Editing a minibinder against a Parvibaculum homing endonuclease domain protein

The target is the homing endonuclease LAGLIDADG domain-containing protein from Parvibaculum sp.

Target sequence: MASLLKTHGVEYDIEKIGTNYGVIRDDFVIVKDIWAYAAGFLDADGYITITKRLEPRAGFVATGGRGKIHCENLHKALGCGVLQTDLKIHKNSKRTQHRLQFYGADDLRKLLKGIQPHLHMKKAQANAVLQLLDLRGSKTNLVKSRRDELYRVVKWENWKDVPEERAKLLKEWKVEEHEVLAWGQRDNEVIRLVDDIHRIERMI

Starting binder sequence: MKKDEKLKLIIERLKGVEDVEAVRLAFMILVDRYGINHEAVLKAFDEGKGDDFTPEELIKLLEEFLKER

Predicted complex (target, then binder):
């Protein structure tokens, strides 16, 4: 099955590789599980966030020529997301920053459902965004309150290494840490239920 | 599969869920997606009184909506 993948520069028969394999060109990297690879990349150099307007975002960030190649190859392998290159200005230098960004509901769902089982550092954030995406468009205060809880979970987890900022969040929100953790802990059952609802809705 | 048949399957899926808050969130998602208009129930949820409804009561409201269609 992998014999066609042993040689550099040789075109690959994607149909023989299957849906879980990806080929990362440049140094001819063969990836057995593209979702596990993407999860590792996102944990190390990516982000999952929700804006103050409750708009979820996720993406991969890399610099330099190899960073560009990794983002491009990942984009091709995943089939979704938007590539962007920016010249990042820092104090005494300029450098190119490359991103594979996800901001549409369909793209975010595809990414986050694929990588969530493999995430280690950002799993809580991914779960929160998946729930948020399924609550979009609702006008009730209960759902709006849950969306705010999910925003706070993502913000809390993104500050996990900065105790001073977490303390400020608790004061701002007028809550205890255990309440924030509780908001995050119910996400597995909610995600499973919503996934089942979506599966039923897609039945032919 | 018809929209009503899908809602029936979703209602059956909800009957096994013990997490009350998960059922409440699912109910509100379904209200939006299926155009369910139980104004008194929705007002209670907006006023923070959603705890007055058990999961079984919410499921029965969905069943009543399906039956009336």
């Amino acid at each position: 099955m992998a014999s066609l993948l042993k040689t550099h520069g040789v075109e690959y028969d994607i149909e023989k590789i299957g849906t879980n394999y990806g080929v990362i060109r440049d140094d001819f990297v063969i990836v057995k599980d593209i979702w596990a690879y993407a999860a590792g990349f996102l944990d190390a150099d990516g982000y999952i966030t929700i804006t103050k307007r409750l708009e979820p975002r996720a993406g991969f960030v890399a610099t330099g020529g190899r960073g560009k190649i990794h983002c491009e190859n990942l984009h091709k392998a995943l089939g979704c997301g938007v590539l962007q290159t920016d010249l990042k200005i820092h104090k005494n230098s300029k450098r190119t920053q490359h991103r594979l960004q996800f901001y549409g509901a369909d793209d975010l769902r595809k990414l986050l459902k694929g990588i969530q089982p493999h995430l280690h550092m950002k799993k809580a954030q991914a779960n929160a965004v998946l729930q948020l995406l399924d609550l979009r468009g609702s006008k009730t205060n209960l759902v709006k309150s849950r969306r705010d809880e999910l925003y706070r979970v993502v913000k809390w987890e993104n500050w996990k290494d900065v105790p001073e900022e977490r303390a400020k969040l608790l004061k701002e929100w007028k809550v205890e840490e255990h309440e924030v953790l509780a908001w995050g802990q119910r996400d597995n059952e909610v995600i499973r239920l919503v996934d089942d609802i979506h599966r039923i809705e897609r039945m032919i | 599969m018809k929209k009503d048949e899908k809602l029936k399957l979703i209602i059956e899926r909800l009957k096994g869920v013990e997490d009350v808050e998960a059922v409440r969130l699912a109910f509100m998602i379904l209200v939006d997606r299926y155009g369910i208009n139980h104004e008194a129930v929705l007002k209670a949820f907006d006023e923070g009184k959603g705890d007055d409804f058990t999961p079984e009561e919410l499921i029965k409201l969905l069943e009543e909506f399906l039956k009336e269609r």

All structures and binding outcomes here are computed predictions, not laboratory measurements.

Does the binder edit Ala22→Leu favour binding or disfavour it?

Prediction: Neither, it seems. In helix 2, alanine only grazes target Arg186, Val190 and Leu193, while leucine rests against Arg186, Glu189 and Val190. Binder Leu25 also reaches target Val190, but the added packing brings no clear benefit. The starting design remains the running best.

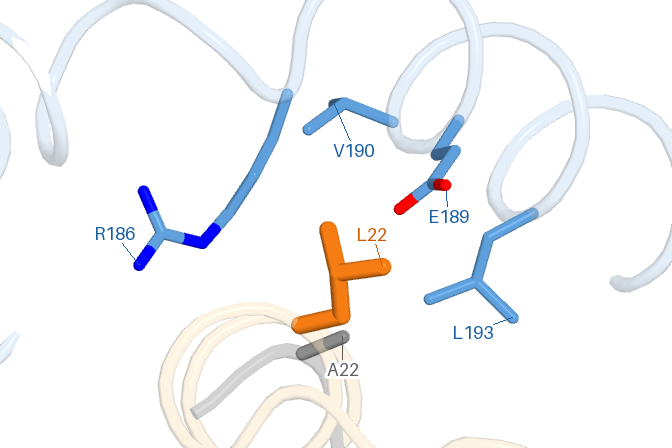
Ala22→Leu, with the old side chain in gray, the new in orange, and target Arg186, Glu189, Val190 and Leu193 in blue. Here and below, any dashes link polar atoms that lie close in one sampled model; the text counts only contacts that most of the models share.

Is complex formation favoured or disfavoured by Ile10→Tyr with Leu42→Asn?

Prediction: Strongly disfavoured. Ile10 in helix 1 lies against target Ile197 and Ile200, while Leu42 in helix 3 has no consistent target contact. The variant cannot be placed reliably. Tyrosine may crowd the hydrophobic patch, or asparagine may destabilise helix 3.

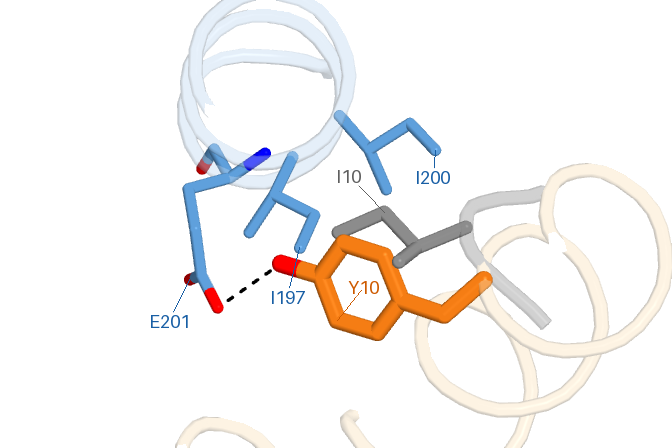
Ile10→Tyr beside target Ile197, Ile200 and Glu201.

Is the effect of Met28→Ile with Phe45→His on affinity enhancing, neutral or detrimental?

Prediction: Enhancing. In helix 2, Met28 only brushes target Leu142 and Val143, whereas isoleucine packs against Leu142 and Arg146. In helix 3, His45 keeps phenylalanine's contact with target Leu142, adds Asn141 and hydrogen-bonds to Ser145. Closer packing or the polar ring could account for the gain. Both edits enter the running best.

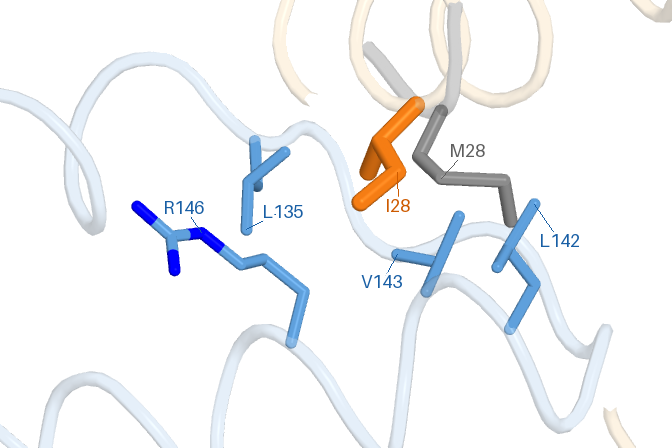
Met28→Ile near target Leu142, Val143 and Arg146, with the old binder laid onto the new pose.

Does binding survive Gly50→Phe intact?

Prediction: No, it weakens greatly. Gly50 sits in a loop without lasting target contact, and the variant has no dependable bound arrangement. Contacts do not explain this, though the loop may need a backbone shape that glycine adopts more easily.

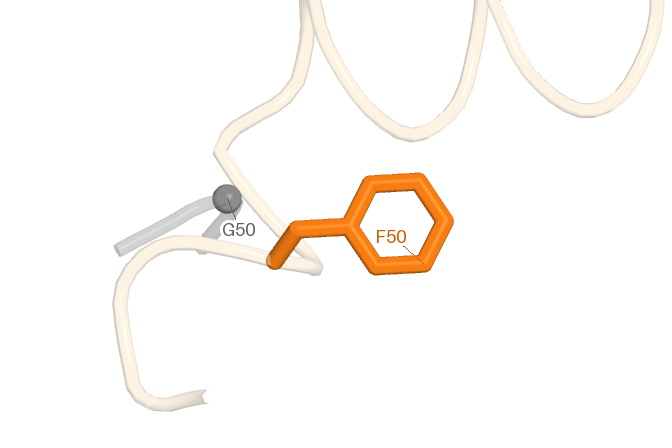
Gly50→Phe laid onto the earlier pose, with no target residue near enough to draw.

Does Arg13→Asp leave the binder's affinity intact?

Prediction: Yes, affinity is about the same. Arg13 in helix 1 touches target Leu193 and forms a salt bridge with Asp196. Aspartate loses both and puts a negative charge beside Asp196. It may compensate by removing repulsion from target Arg192, and binder Val17 and Ile29 gain contacts with target Glu189 and Leu135, respectively. The running best keeps arginine.

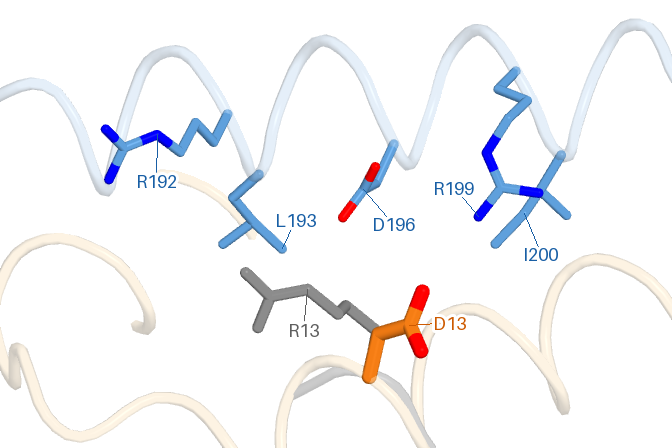
Arg13→Asp beside target Arg192, Leu193 and Asp196.

Does Ala22→Thr with Ile28→Met strengthen binding?

Prediction: No, binding gets weaker. Thr22 settles against target Val190, but Met28 loses target Arg146 while keeping Leu142. Binder Asp32 also loses target Leu135 and its hydrogen bond to the Arg136 backbone. Branched isoleucine may seat helix 2 better, although threonine could share the blame.

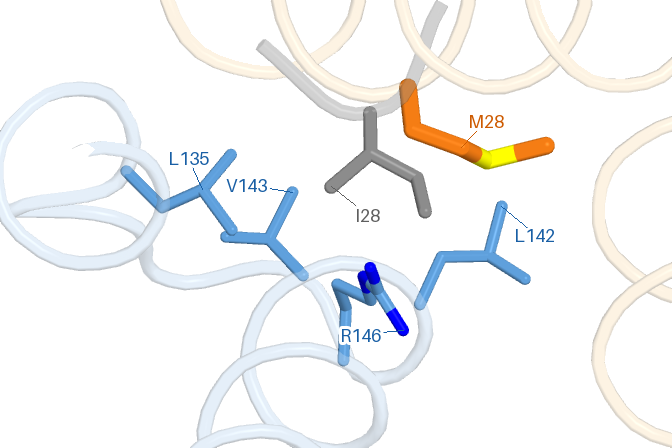
Ile28→Met among target Leu135, Leu142, Val143 and Arg146.

Does Lys6→Arg with Ala22→Phe favour binding or disfavour it?

Prediction: It disfavours it heavily. Lys6 in helix 1 lies along target Ile200 and Glu201 and hydrogen-bonds to the backbone of Glu201 and Met203. Ala22 skims target Val190 and Leu193. No trustworthy complex emerges for the variant. Arginine may fit those backbone bonds poorly, or phenylalanine may be too bulky.

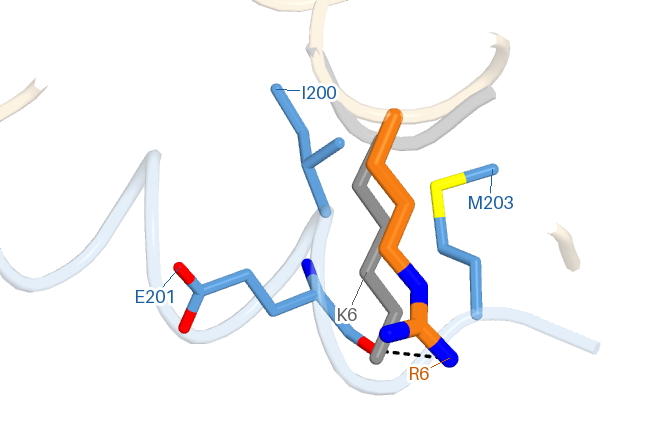
Lys6→Arg beside target Ile200, Glu201 and Met203.

Is complex formation favoured or disfavoured by Leu14→Tyr with Asp19→Arg?

Prediction: Strongly disfavoured. Leu14 in helix 1 meets target Leu193, and the loop residue Asp19 lies near target Asp187 and Glu189. Arginine looks suited to those acidic neighbours, yet the variant's position on the target is uncertain. Disturbing the leucine pairing may outweigh any charge benefit, but neither edit is tested alone.

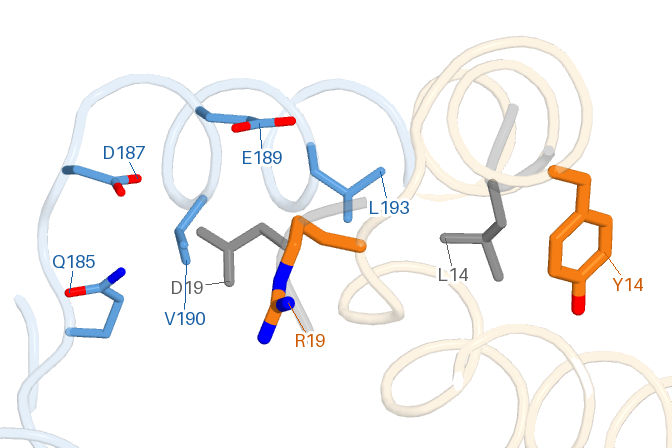
Leu14→Tyr and Asp19→Arg laid onto the earlier pose, near target Asp187, Glu189 and Leu193.

Is the effect of Leu9→Ile on affinity enhancing, neutral or detrimental?

Prediction: Enhancing. Both side chains reach from helix 1 to target Ile200. Binder Val17 gains contact with target Leu193, while binder His45 loses its hydrogen bond to target Ser145. These shifts do not clearly explain the gain, though different branching may adjust how the helix sits. Ile9 joins the running best.

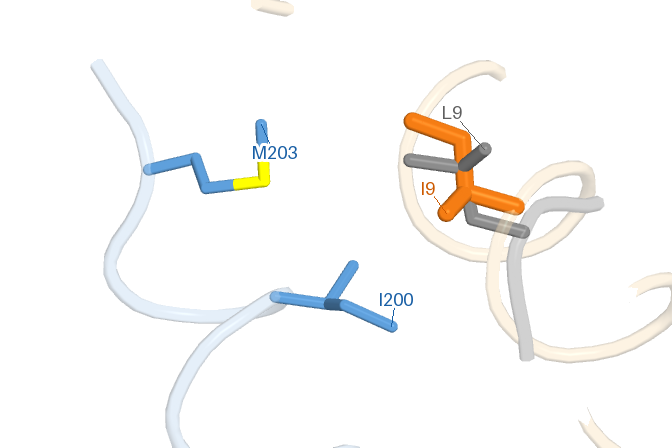
Leu9→Ile beside target Ile200 and Met203.

Does binding survive Ile10→Phe with Ile29→Met intact?

Prediction: No, it weakens sharply. Ile10 covers target Ile197 and Ile200, and Ile29 in helix 2 touches target Asp134 and Val194. The variant finds no convincing placement. A ring at position 10 may be too large, though methionine's part is unresolved.

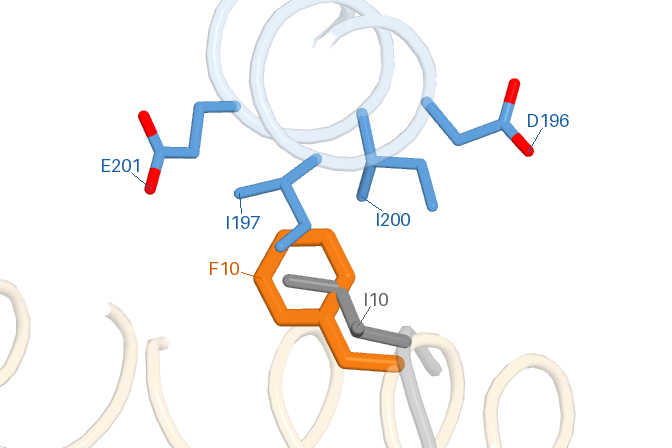
Ile10→Phe near target Asp196, Ile197, Ile200 and Glu201.

Does Ile10→Val with Arg13→Tyr leave affinity intact?

Prediction: No, affinity drops steeply. With no reliable complex, the new contacts are unknown. The shorter valine may cover target Ile197 and Ile200 less well, and tyrosine cannot form a salt bridge with target Asp196. Since Arg13→Asp gives up that bridge harmlessly, its loss alone seems an unlikely cause.

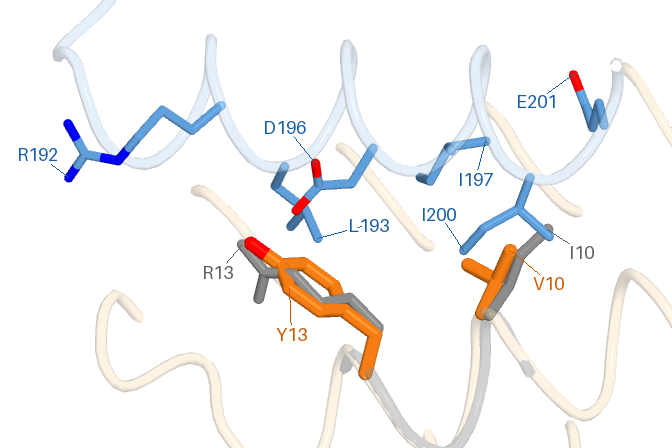
Ile10→Val and Arg13→Tyr laid onto the earlier pose, near target Leu193, Asp196, Ile197 and Ile200.

Does Ala40→Glu strengthen binding?

Prediction: No, binding gets much weaker. Neither side chain at this helix 3 position holds a target contact, but binder His45 loses its packing against target Asn141. The effect seems indirect, with the larger, charged residue perhaps disturbing the helix.

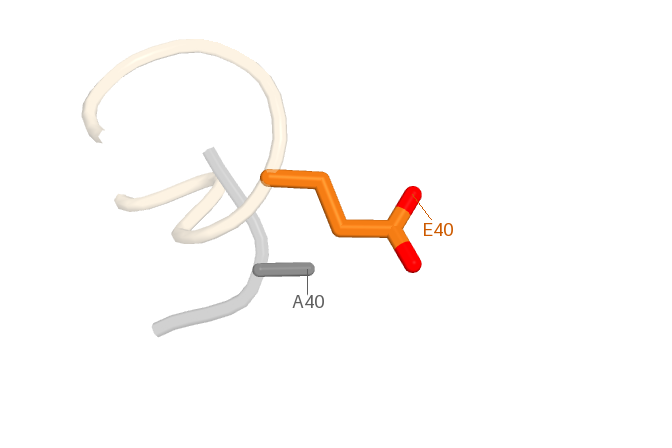
Ala40→Glu, with no target residue near enough to draw.

Does His45→Met favour binding or disfavour it?

Prediction: It disfavours it strongly. Histidine packs against target Asn141 and Leu142 and hydrogen-bonds to their backbone, while methionine keeps only the Leu142 packing. Binder Phe27, Ile28 and Asp32 lose their packing with target Leu142, Arg146 and Leu135, respectively. A new salt bridge from binder Arg33 to target Asp134 and new contacts from binder Asp46 to target Asn141 do not compensate. The polar ring appears to anchor this region.

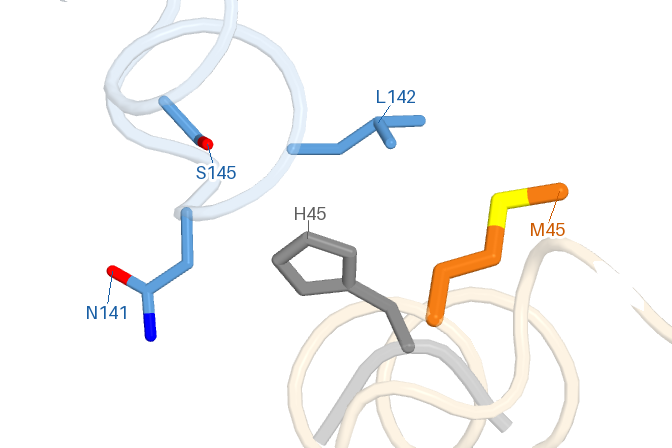
His45→Met beside target Asn141, Leu142 and Ser145.

Is complex formation favoured or disfavoured by Ile28→Val with His45→Glu?

Prediction: Disfavoured. Valine retains isoleucine's contacts with target Leu142, Val143 and Arg146. Glutamate still touches target Leu142 but loses Asn141 and the backbone hydrogen bonds. The resemblance to His45→Met points towards position 45, without clearing valine.

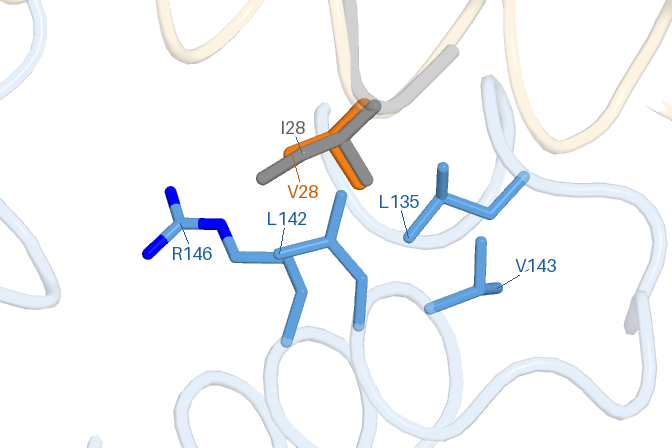
Ile28→Val among target Leu135, Leu142, Val143 and Arg146.

Is the effect of Ala22→Leu with Ile29→Tyr on affinity enhancing, neutral or detrimental?

Prediction: Enhancing. Leu22 extends alanine's contact with target Val190 to Glu189 and Leu193. Tyr29 keeps target Asp134 and Val194, reaches Ile197 and hydrogen-bonds to His198, as suits a ring with a polar tip. Binder Asp19 forms a salt bridge with target Arg186, which binder Glu21 also touches. Leu22 alone is neutral in the starting design, so tyrosine or the combination may be responsible. Both edits are kept.

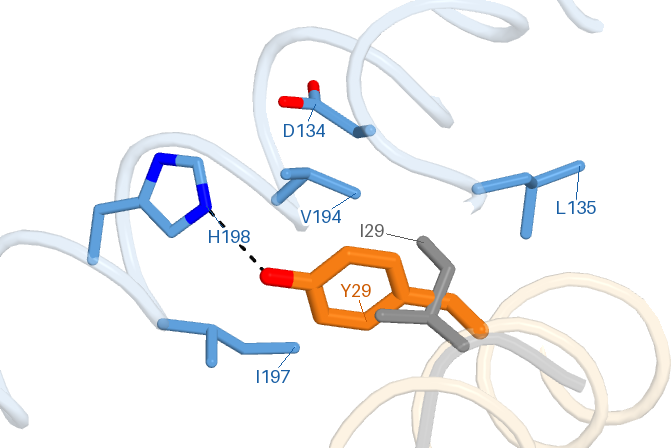
Ile29→Tyr among target Asp134, Val194, Ile197 and His198.

The overall best carries Leu9→Ile, Ala22→Leu, Met28→Ile, Ile29→Tyr and Phe45→His. It has a confidently modelled interface and is predicted to bind far better than the starting design.

Final binder sequence: MKKDEKLKIIIERLKGVEDVELVRLAFIYLVDRYGINHEAVLKAHDEGKGDDFTPEELIKLLEEFLKER

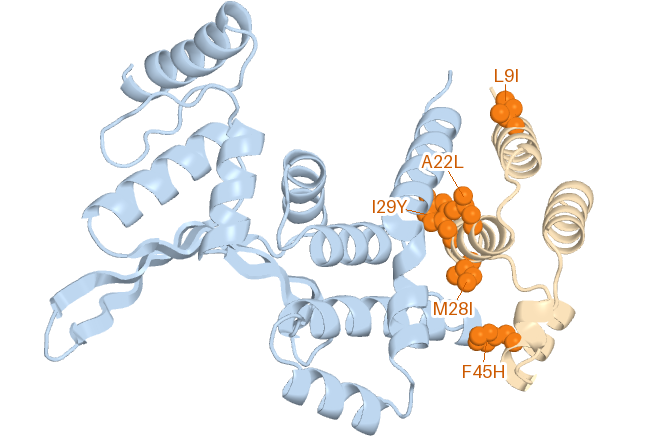
The final complex, with the target pale blue, the binder pale orange and the edited side chains as orange spheres.

Along the target helix bearing Val190, Leu193, Ile197 and Ile200, the predictions favour aliphatic binder side chains: Ile9, Ile10 and Leu14, with room for Leu22. Binder Tyr29 combines packing there with a hydrogen bond to target His198. Around this patch, binder Lys6 bonds to the target backbone, and binder Asp19 and Arg33 pair with target Arg186 and Glu201. The salt bridge made by binder Arg13 appears dispensable.

Around target Asn141 and Leu142, the predictions favour a branched hydrophobic residue at binder position 28 and, at 45, a histidine that both packs and hydrogen-bonds. Binder Asp32 holds the backbone of the neighbouring target loop.

The predictions argue against methionine at binder position 45, glutamate at 40 and phenylalanine at 50, even though the last two positions make no steady contact in the running best. On evidence from paired edits only, they also discourage replacing Ile10, putting glutamate at 45, or adding aromatic bulk at 13, 14 or 22.